# Fitting a nanobody to an HxlR-family regulator

How does a binder grip a surface where oily side chains sit among both positive and negative charges? It has to cover the nonpolar parts while leaving polar groups with partners or access to water. That is the problem posed by this mostly helical site on an HxlR-family transcriptional regulator from Bacteroidota. All structures and outcomes here come from computed models, not measurements.

Target: MEPHRSFCPVNLMVEVVGDKWSLLVLRDMIFYNRRHFNELLRLSEEKIASNILRDRLAMLEKEGMVTKAKAPEETHKQKVTYSLTEKSIDLLPIIMEIIAWSAKYEPVDRERYKTALDLRASGPEGLAAFRRKLLHEHVDVNKA

Starting nanobody: EVQLVESGGGLVQAGGSLRLSCVASGINIKNSNLAWYRQPPGNERDWVATILYDFTSYADSVKGRFTVSRDNAKNTLYLQMNSLEPEDTATYYCWDENNNIWGQGTLVTVSS

Predicted starting complex, target first:
């Protein structure tokens, strides 16, 4: 494990999600419920390469942003399911502010991504409801 | 094999109502990001509505008139269309964004 470059809160976040891919992998898990390597790879709109995806998922697991579990082997040789953690789900308010910034300054396809814009516009109660669903589906199922 | 099959389209008079269904097989839609699109004659596909878990979002042209919902037990996505207008005439498609799977479409014609 490399030491932190600094303990600035901005730098600490950048060391986890400041590359071109990590936040997008989490976006796909949060908004598209993509929980398997092949889904994250095949459906990546930015065309992530398989070696990069593998490295990013490993780093995200090491940082406590995702967990993985294997289903018992049956006809499919191996099926690893990735789950978000409370740490990664707590990025949701930050992602909403990124969306707002991008909508102000960059050429967002507003029709295609209107659901994300509307989720942000729903305010604290809408976001809290969405957070509760993510916790239920990714975190609370592991406690049962 | 993953499939989405729309049904419920037809001819309806302006002001009327119609409910479209999209039955999924080969996938569980419970946590999918699901959407309805429509393609008016001679035009591009336009987004109509999305459901993500329990959160719903609508195109401005249909807000207040259309309601998207799902029944996880039936693995089915619905679009309830009320107060239909001739401009709603289109082929309606369901889309599973998580898997990038489209249905074949169902035609809705709204007569004046």
């Amino acid at each position: 494990m490399e030491p932190h470059r600094s303990f600035c809160p901005v730098n600490l976040m950048v060391e986890v999600v400041g590359d071109k891919w990590s936040l997008l992998v989490l976006r796909d898990m949060i908004f598209y419920n993509r929980r398997h390597f092949n889904e994250l790879l095949r459906l990546s709109e930015e065309k992530i390469a398989s070696n990069i995806l593998r490295d990013r998922l490993a780093m995200l697991e090491k940082e406590g942003m995702v967990t993985k579990a294997k289903a018992p082997e049956e006809t499919h040789k191996q099926k690893v399911t990735y789950s978000l953690t409370e740490k990664s789900i707590d990025l949701l308010p930050i992602i909403m502010e990124i969306i707002a910034w991008s909508a102000k300054y960059e050429p967002v396809d507003r029709e295609r991504y209107k659901t994300a814009l509307d989720l942000r516009a729903s305010g604290p109660e809408g976001l809290a409801a969405f957070r509760r669903k993510l916790l239920h589906e990714h975190v609370d199922v592991n406690k049962a | 094999e993953v499939q989405l099959v729309e049904s419920g389209g037809g001819l309806v008079q302006a002001g009327g109502s119609l409910r479209l269904s999209c039955v999924a097989s080969g996938i569980n839609i419970k946590n999918s990001n699901l959407a309805w699109y429509r393609q008016p004659p001679g035009n591009e596909r336009d987004w109509v509505a999305t459901i993500l878990y329990d959160f719903t979002s609508y195109a401005d042209s249909v807000k207040g008139r259309f309601t998207v919902s799902r029944d996880n037990a039936k693995n089915t996505l619905y679009l309830q269309m009320n107060s239909l207008e001739p401009e709603d005439t289109a082929t309606y498609y369901c889309w599973d964004e998580n898997n990038n799977i489209w249905g074949q479409g169902t035609l809705v014609t709204v007569s004046s």

Numbering runs sequentially along each chain, without an antibody numbering scheme. Each round mutates the running best and is compared with it. Residues belong to the nanobody unless labelled as the target's.

## Round 1

Q: N33 rests on target Y32, L52 on target F31 and F130, and N98 packs on and hydrogen-bonds to target Y32. Are N33A, L52K and N98W together a predicted help, a hindrance, or neither?

A: A large hindrance. The model finds no reliable docking arrangement. Putting a charge against aromatic rings may contribute, but no single mutation can be blamed.

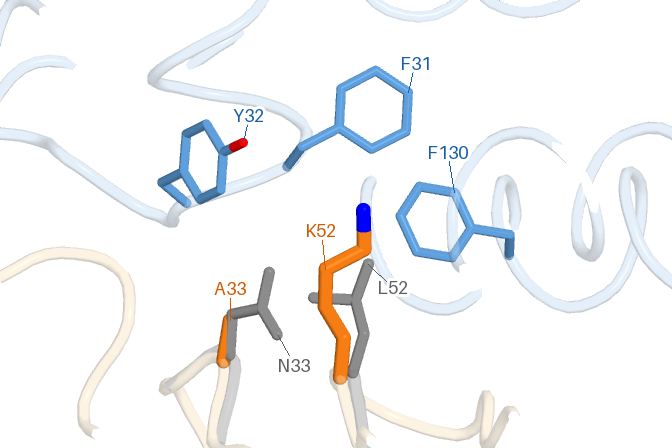
L52K and N33A, overlaid on the earlier pose near target F31, Y32 and F130, with old side chains gray, new ones orange and target residues blue. Here and below, any dashes link polar atoms that lie close in one sampled model; the text goes by what most predictions agree on, which may be fewer bonds.

## Round 2

Q: N99, in CDR3, grazes target R42 and L43. How would N99R change predicted engagement?

A: It leaves it about unchanged. Arginine only brushes target L43, apparently finding no partner for its charge. The starting design stays.

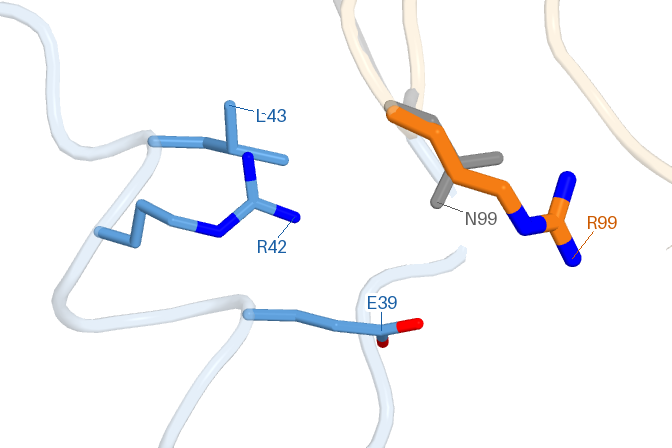
N99R beside target E39, R42 and L43.

## Round 3

Q: Neighbouring N100 has no consistent target contact. With N100R, is predicted binding stronger or weaker?

A: Stronger. Arginine packs on target L43, and N33 gains a hydrogen bond to the backbone of target F31. The added reach seems to outweigh lying near positive target R112. N100R is carried forward.

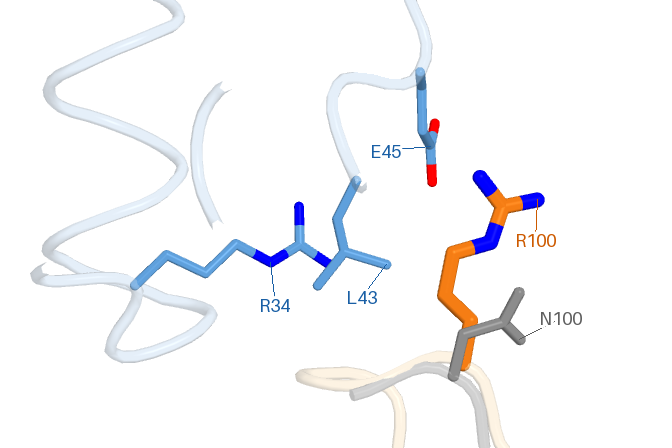
N100R with target R34, L43 and E45.

## Round 4

Q: N98 packs on target Y32, hydrogen-bonds to its backbone, and bonds through its own backbone to target R34. Does N98S do anything to predicted binding?

A: Yes, it strengthens it greatly. Serine keeps the same contacts, so they do not explain the gain. Perhaps a smaller side chain makes them with less strain. N98S joins the running best.

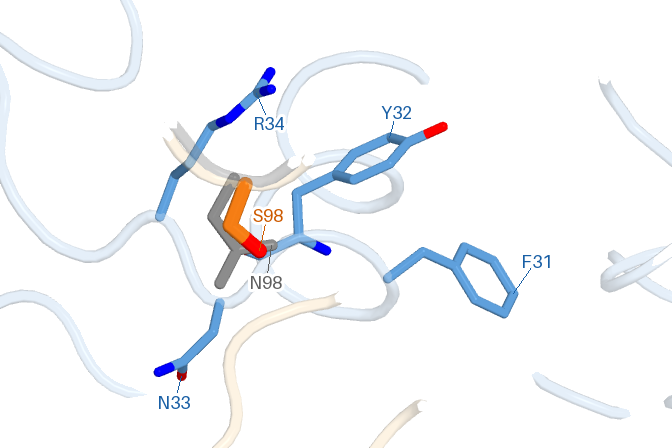
N98S among target F31, Y32, N33 and R34.

## Round 5

Q: Y53, in CDR2, lies against target F130, K133, L134 and E137. With Y53F, would the modelled complex be more or less stable?

A: About equally stable. Phenylalanine loses only the contact with target E137, suggesting that the hydroxyl is dispensable. The mutation is not kept.

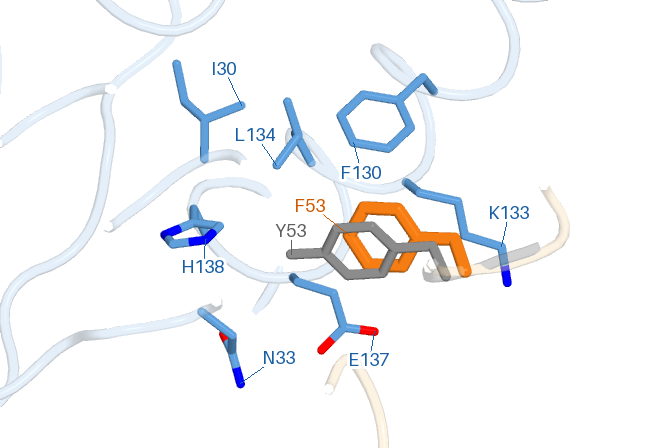
Y53F near target F130, K133, L134 and E137.

## Round 6

Q: S98 sits against target Y32 and hydrogen-bonds with target Y32 and R34. What is your verdict on S98H for predicted binding?

A: A large hindrance. Histidine keeps target R34 and bonds to target E39 and the target N33 backbone, but leaves target Y32. R100 also loses a hydrogen bond to the backbone of target L43. The ring probably cannot fit where serine does.

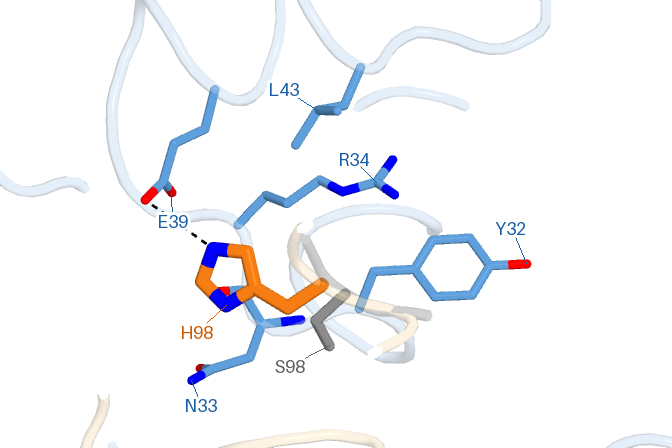
S98H with target Y32, N33, R34 and E39.

## Round 7

Q: N99 now skims only target L43. With R100 and S98 in place, how would N99R affect predicted engagement?

A: Hardly at all. Arginine again just skims that leucine, and N99 stays.

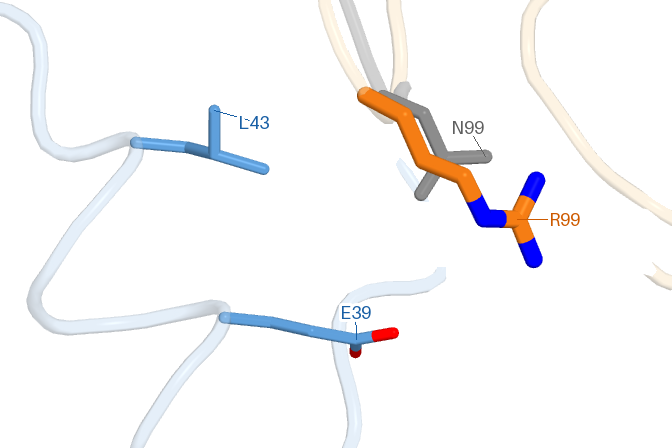
N99R near target E39 and L43.

## Round 8

Q: Y58 makes a hydrogen bond from its backbone to target K114. Is the Y58D variant predicted to bind more strongly or more weakly?

A: Neither; about equally. The bond survives, as it needs no particular side chain. T50 loses its hydrogen bond to target T115 at little apparent cost. Y58 stays.

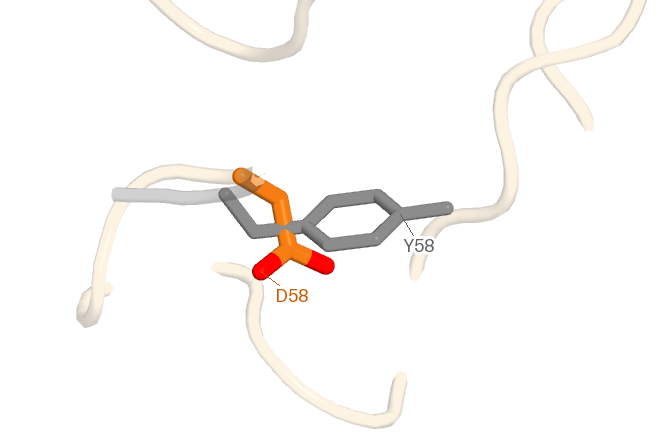
Y58D, with no target residue close enough to draw.

## Round 9

Q: F55, in CDR2, covers target T115, D118 and L119. Does F55Y alter predicted binding?

A: Yes, it weakens it sharply. Tyrosine keeps those contacts and adds hydrogen bonds to the backbone of target D118 and L119, but S57 stops packing on target D118. The hydroxyl may crowd the helix or cost more to strip of water than its bonds repay.

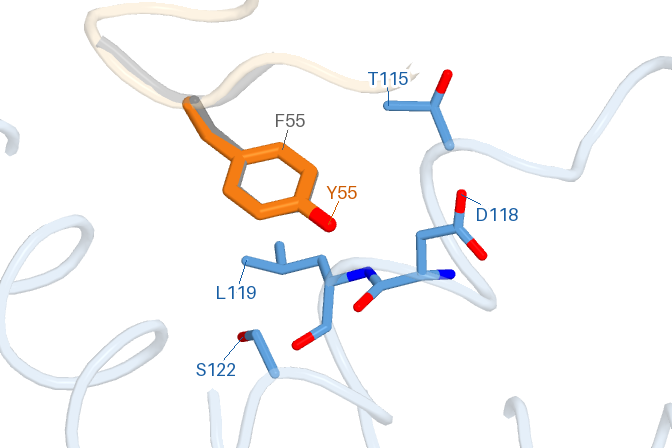
F55Y against target T115, D118, L119 and S122.

## Round 10

Q: N33, in CDR1, packs on target Y32 and hydrogen-bonds to the backbone of target F31. Would N33D make the modelled complex more or less stable?

A: Less stable. The packing remains but the hydrogen bond goes, probably because aspartate, unlike asparagine, cannot donate to a backbone carbonyl.

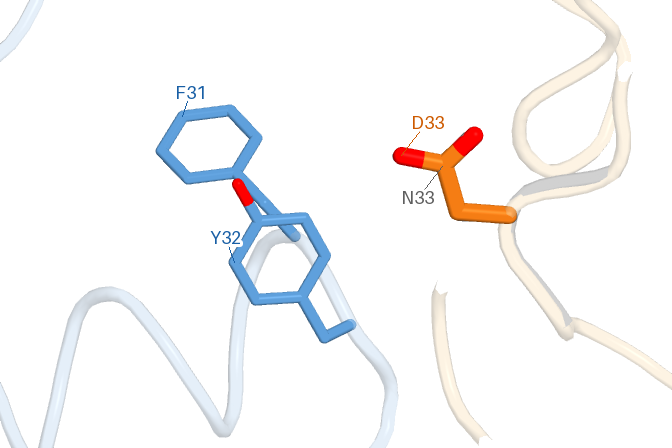
N33D beside target F31 and Y32.

## Round 11

Q: Return to F55, resting on target T115, D118 and L119. Would F55L help or hinder predicted binding?

A: It hinders. Leucine loses target D118 and T50 loses its bond to target T115, though W47 gains contact with target E111. Taken with tyrosine's result, this suggests the site suits phenylalanine's size and flat, nonpolar shape.

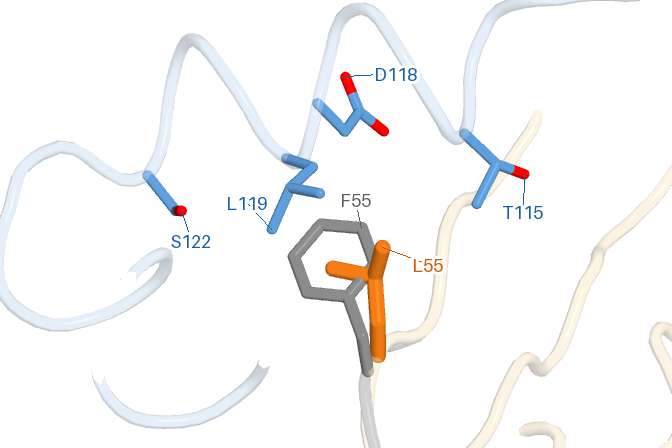
F55L against target T115, D118, L119 and S122.

## Round 12

Q: Y58 holds target K114 through its backbone alone. How would Y58V change predicted engagement?

A: It leaves it much the same. The backbone bond persists, and a new salt bridge from D60 to target K114 brings no evident gain. The running best stands.

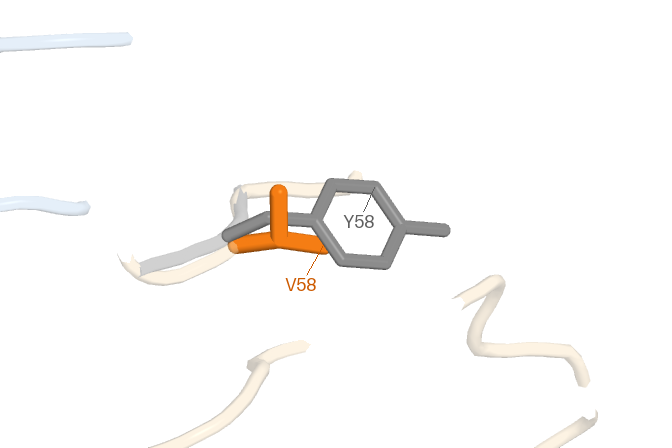
Y58V, with no target residue near enough to show.

## Round 13

Q: N33 contacts target F31 and Y32, Y58 contacts target K114, and S98 contacts target Y32 and R34. With N33L, Y58W and S98W, is predicted binding stronger or weaker?

A: Far weaker, with no trustworthy pose. Bulk at 98 and loss of the amide at 33 are plausible causes, but their effects cannot be separated.

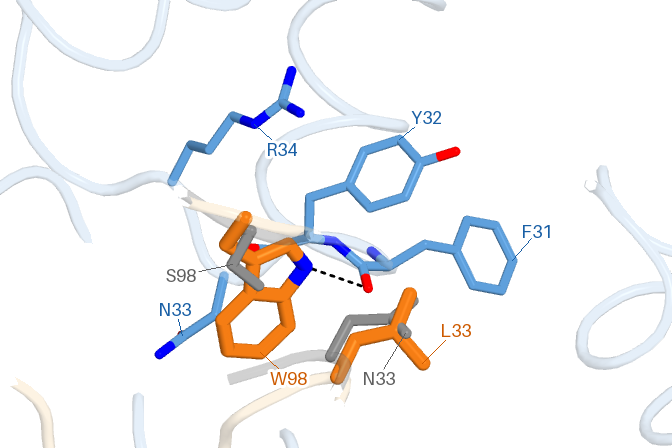
S98W and N33L with target F31, Y32, N33 and R34.

## Round 14

Q: S32 has no lasting contact, Y53 lies on target F130, K133, L134 and E137, and N99 grazes target L43. Do S32H, Y53F and N99R together affect predicted binding?

A: Yes, they strengthen it. H32 packs on target N33, while F53 gives up only target E137. R99 now forms a salt bridge with target E39 and bonds to the backbone of target Y32 and N33, despite nearby positive target R34.

Y53F and N99R were each neutral alone and S32H is untested alone, so the gain could come from histidine or from cooperation. All three are carried forward.

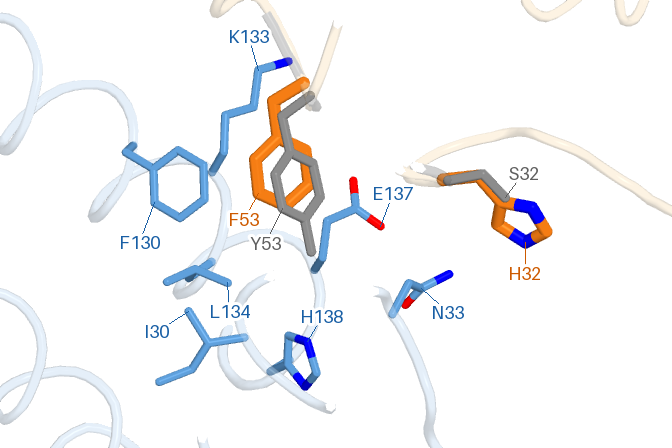
Y53F and S32H with target N33, F130, K133, L134 and E137.

## Round 15

Q: F55 covers target T115, D118 and L119, E97 contacts target Y32 and R34, and R99 bonds to target Y32, N33 and E39. Would F55L, E97M and R99H leave the modelled complex more or less stable?

A: Much less stable. L55 and M97 keep their predecessors' contacts, but H99 merely packs on target E39, without the salt bridge or hydrogen bonds. H32, T50 and S57 also lose interactions. F55L was harmful alone, and the other mutations' share is unknown.

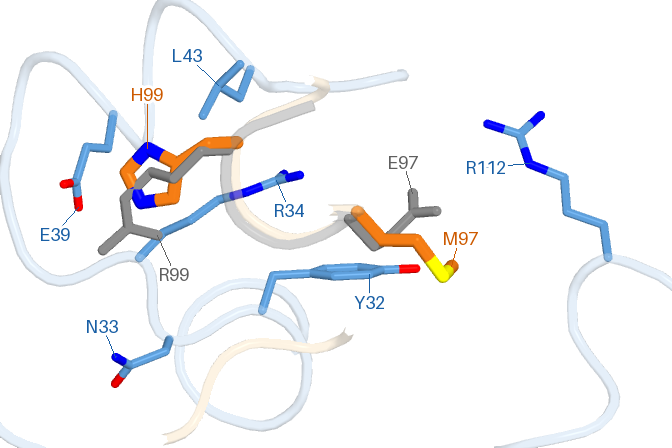
R99H and E97M near target Y32, N33, R34 and E39.

## Round 16

Q: R100 packs on target L43, bonds to its backbone and forms a salt bridge with target E45, close to positive target R34 and R112. Is R100K a predicted help or hindrance?

A: Neither, really. Lysine keeps the interactions with target L43 and E45, so either long, positive side chain seems to serve. R100 stays.

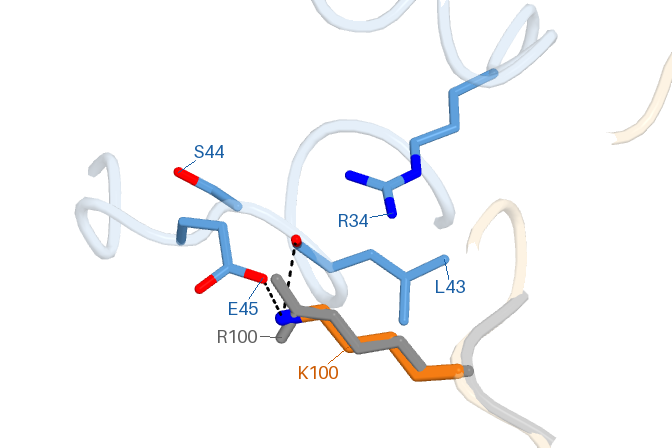
R100K with target R34, L43, S44 and E45.

## What this target asks of a binder

The overall best comes from round 14 and carries S32H, Y53F, N98S, N99R and N100R. Its modelled interface is confident, and it is predicted to bind far better than the starting design.

Final nanobody: EVQLVESGGGLVQAGGSLRLSCVASGINIKNHNLAWYRQPPGNERDWVATILFDFTSYADSVKGRFTVSRDNAKNTLYLQMNSLEPEDTATYYCWDESRRIWGQGTLVTVSS

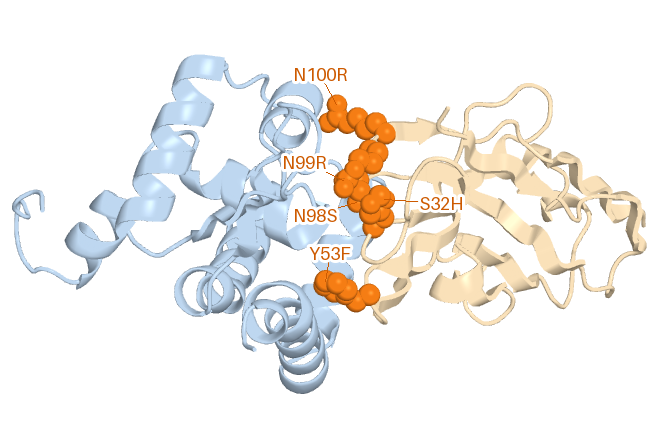
The final complex, with the target pale blue, the nanobody pale orange and mutated side chains as orange spheres.

In CDR3, the predictions favor a small, polar serine at 98 against target Y32, and arginine or lysine at 100 to reach target L43 and E45. Arginine at 99 pairs with target E39, but was favored only alongside H32 and F53. In CDR1, they favor asparagine at 33 as a donor to the target backbone.

In CDR2, they favor phenylalanine at 55 against the helix bearing target T115 and L119. L52 and either aromatic ring tried at 53 cover target F130, while 58 works through its backbone and tolerates aspartate or valine.

The predictions argue against bulk at 98, negative charge at 33, and tyrosine or leucine at 55. At both 55 and 98, fit appears to matter more than extra hydrogen bonds.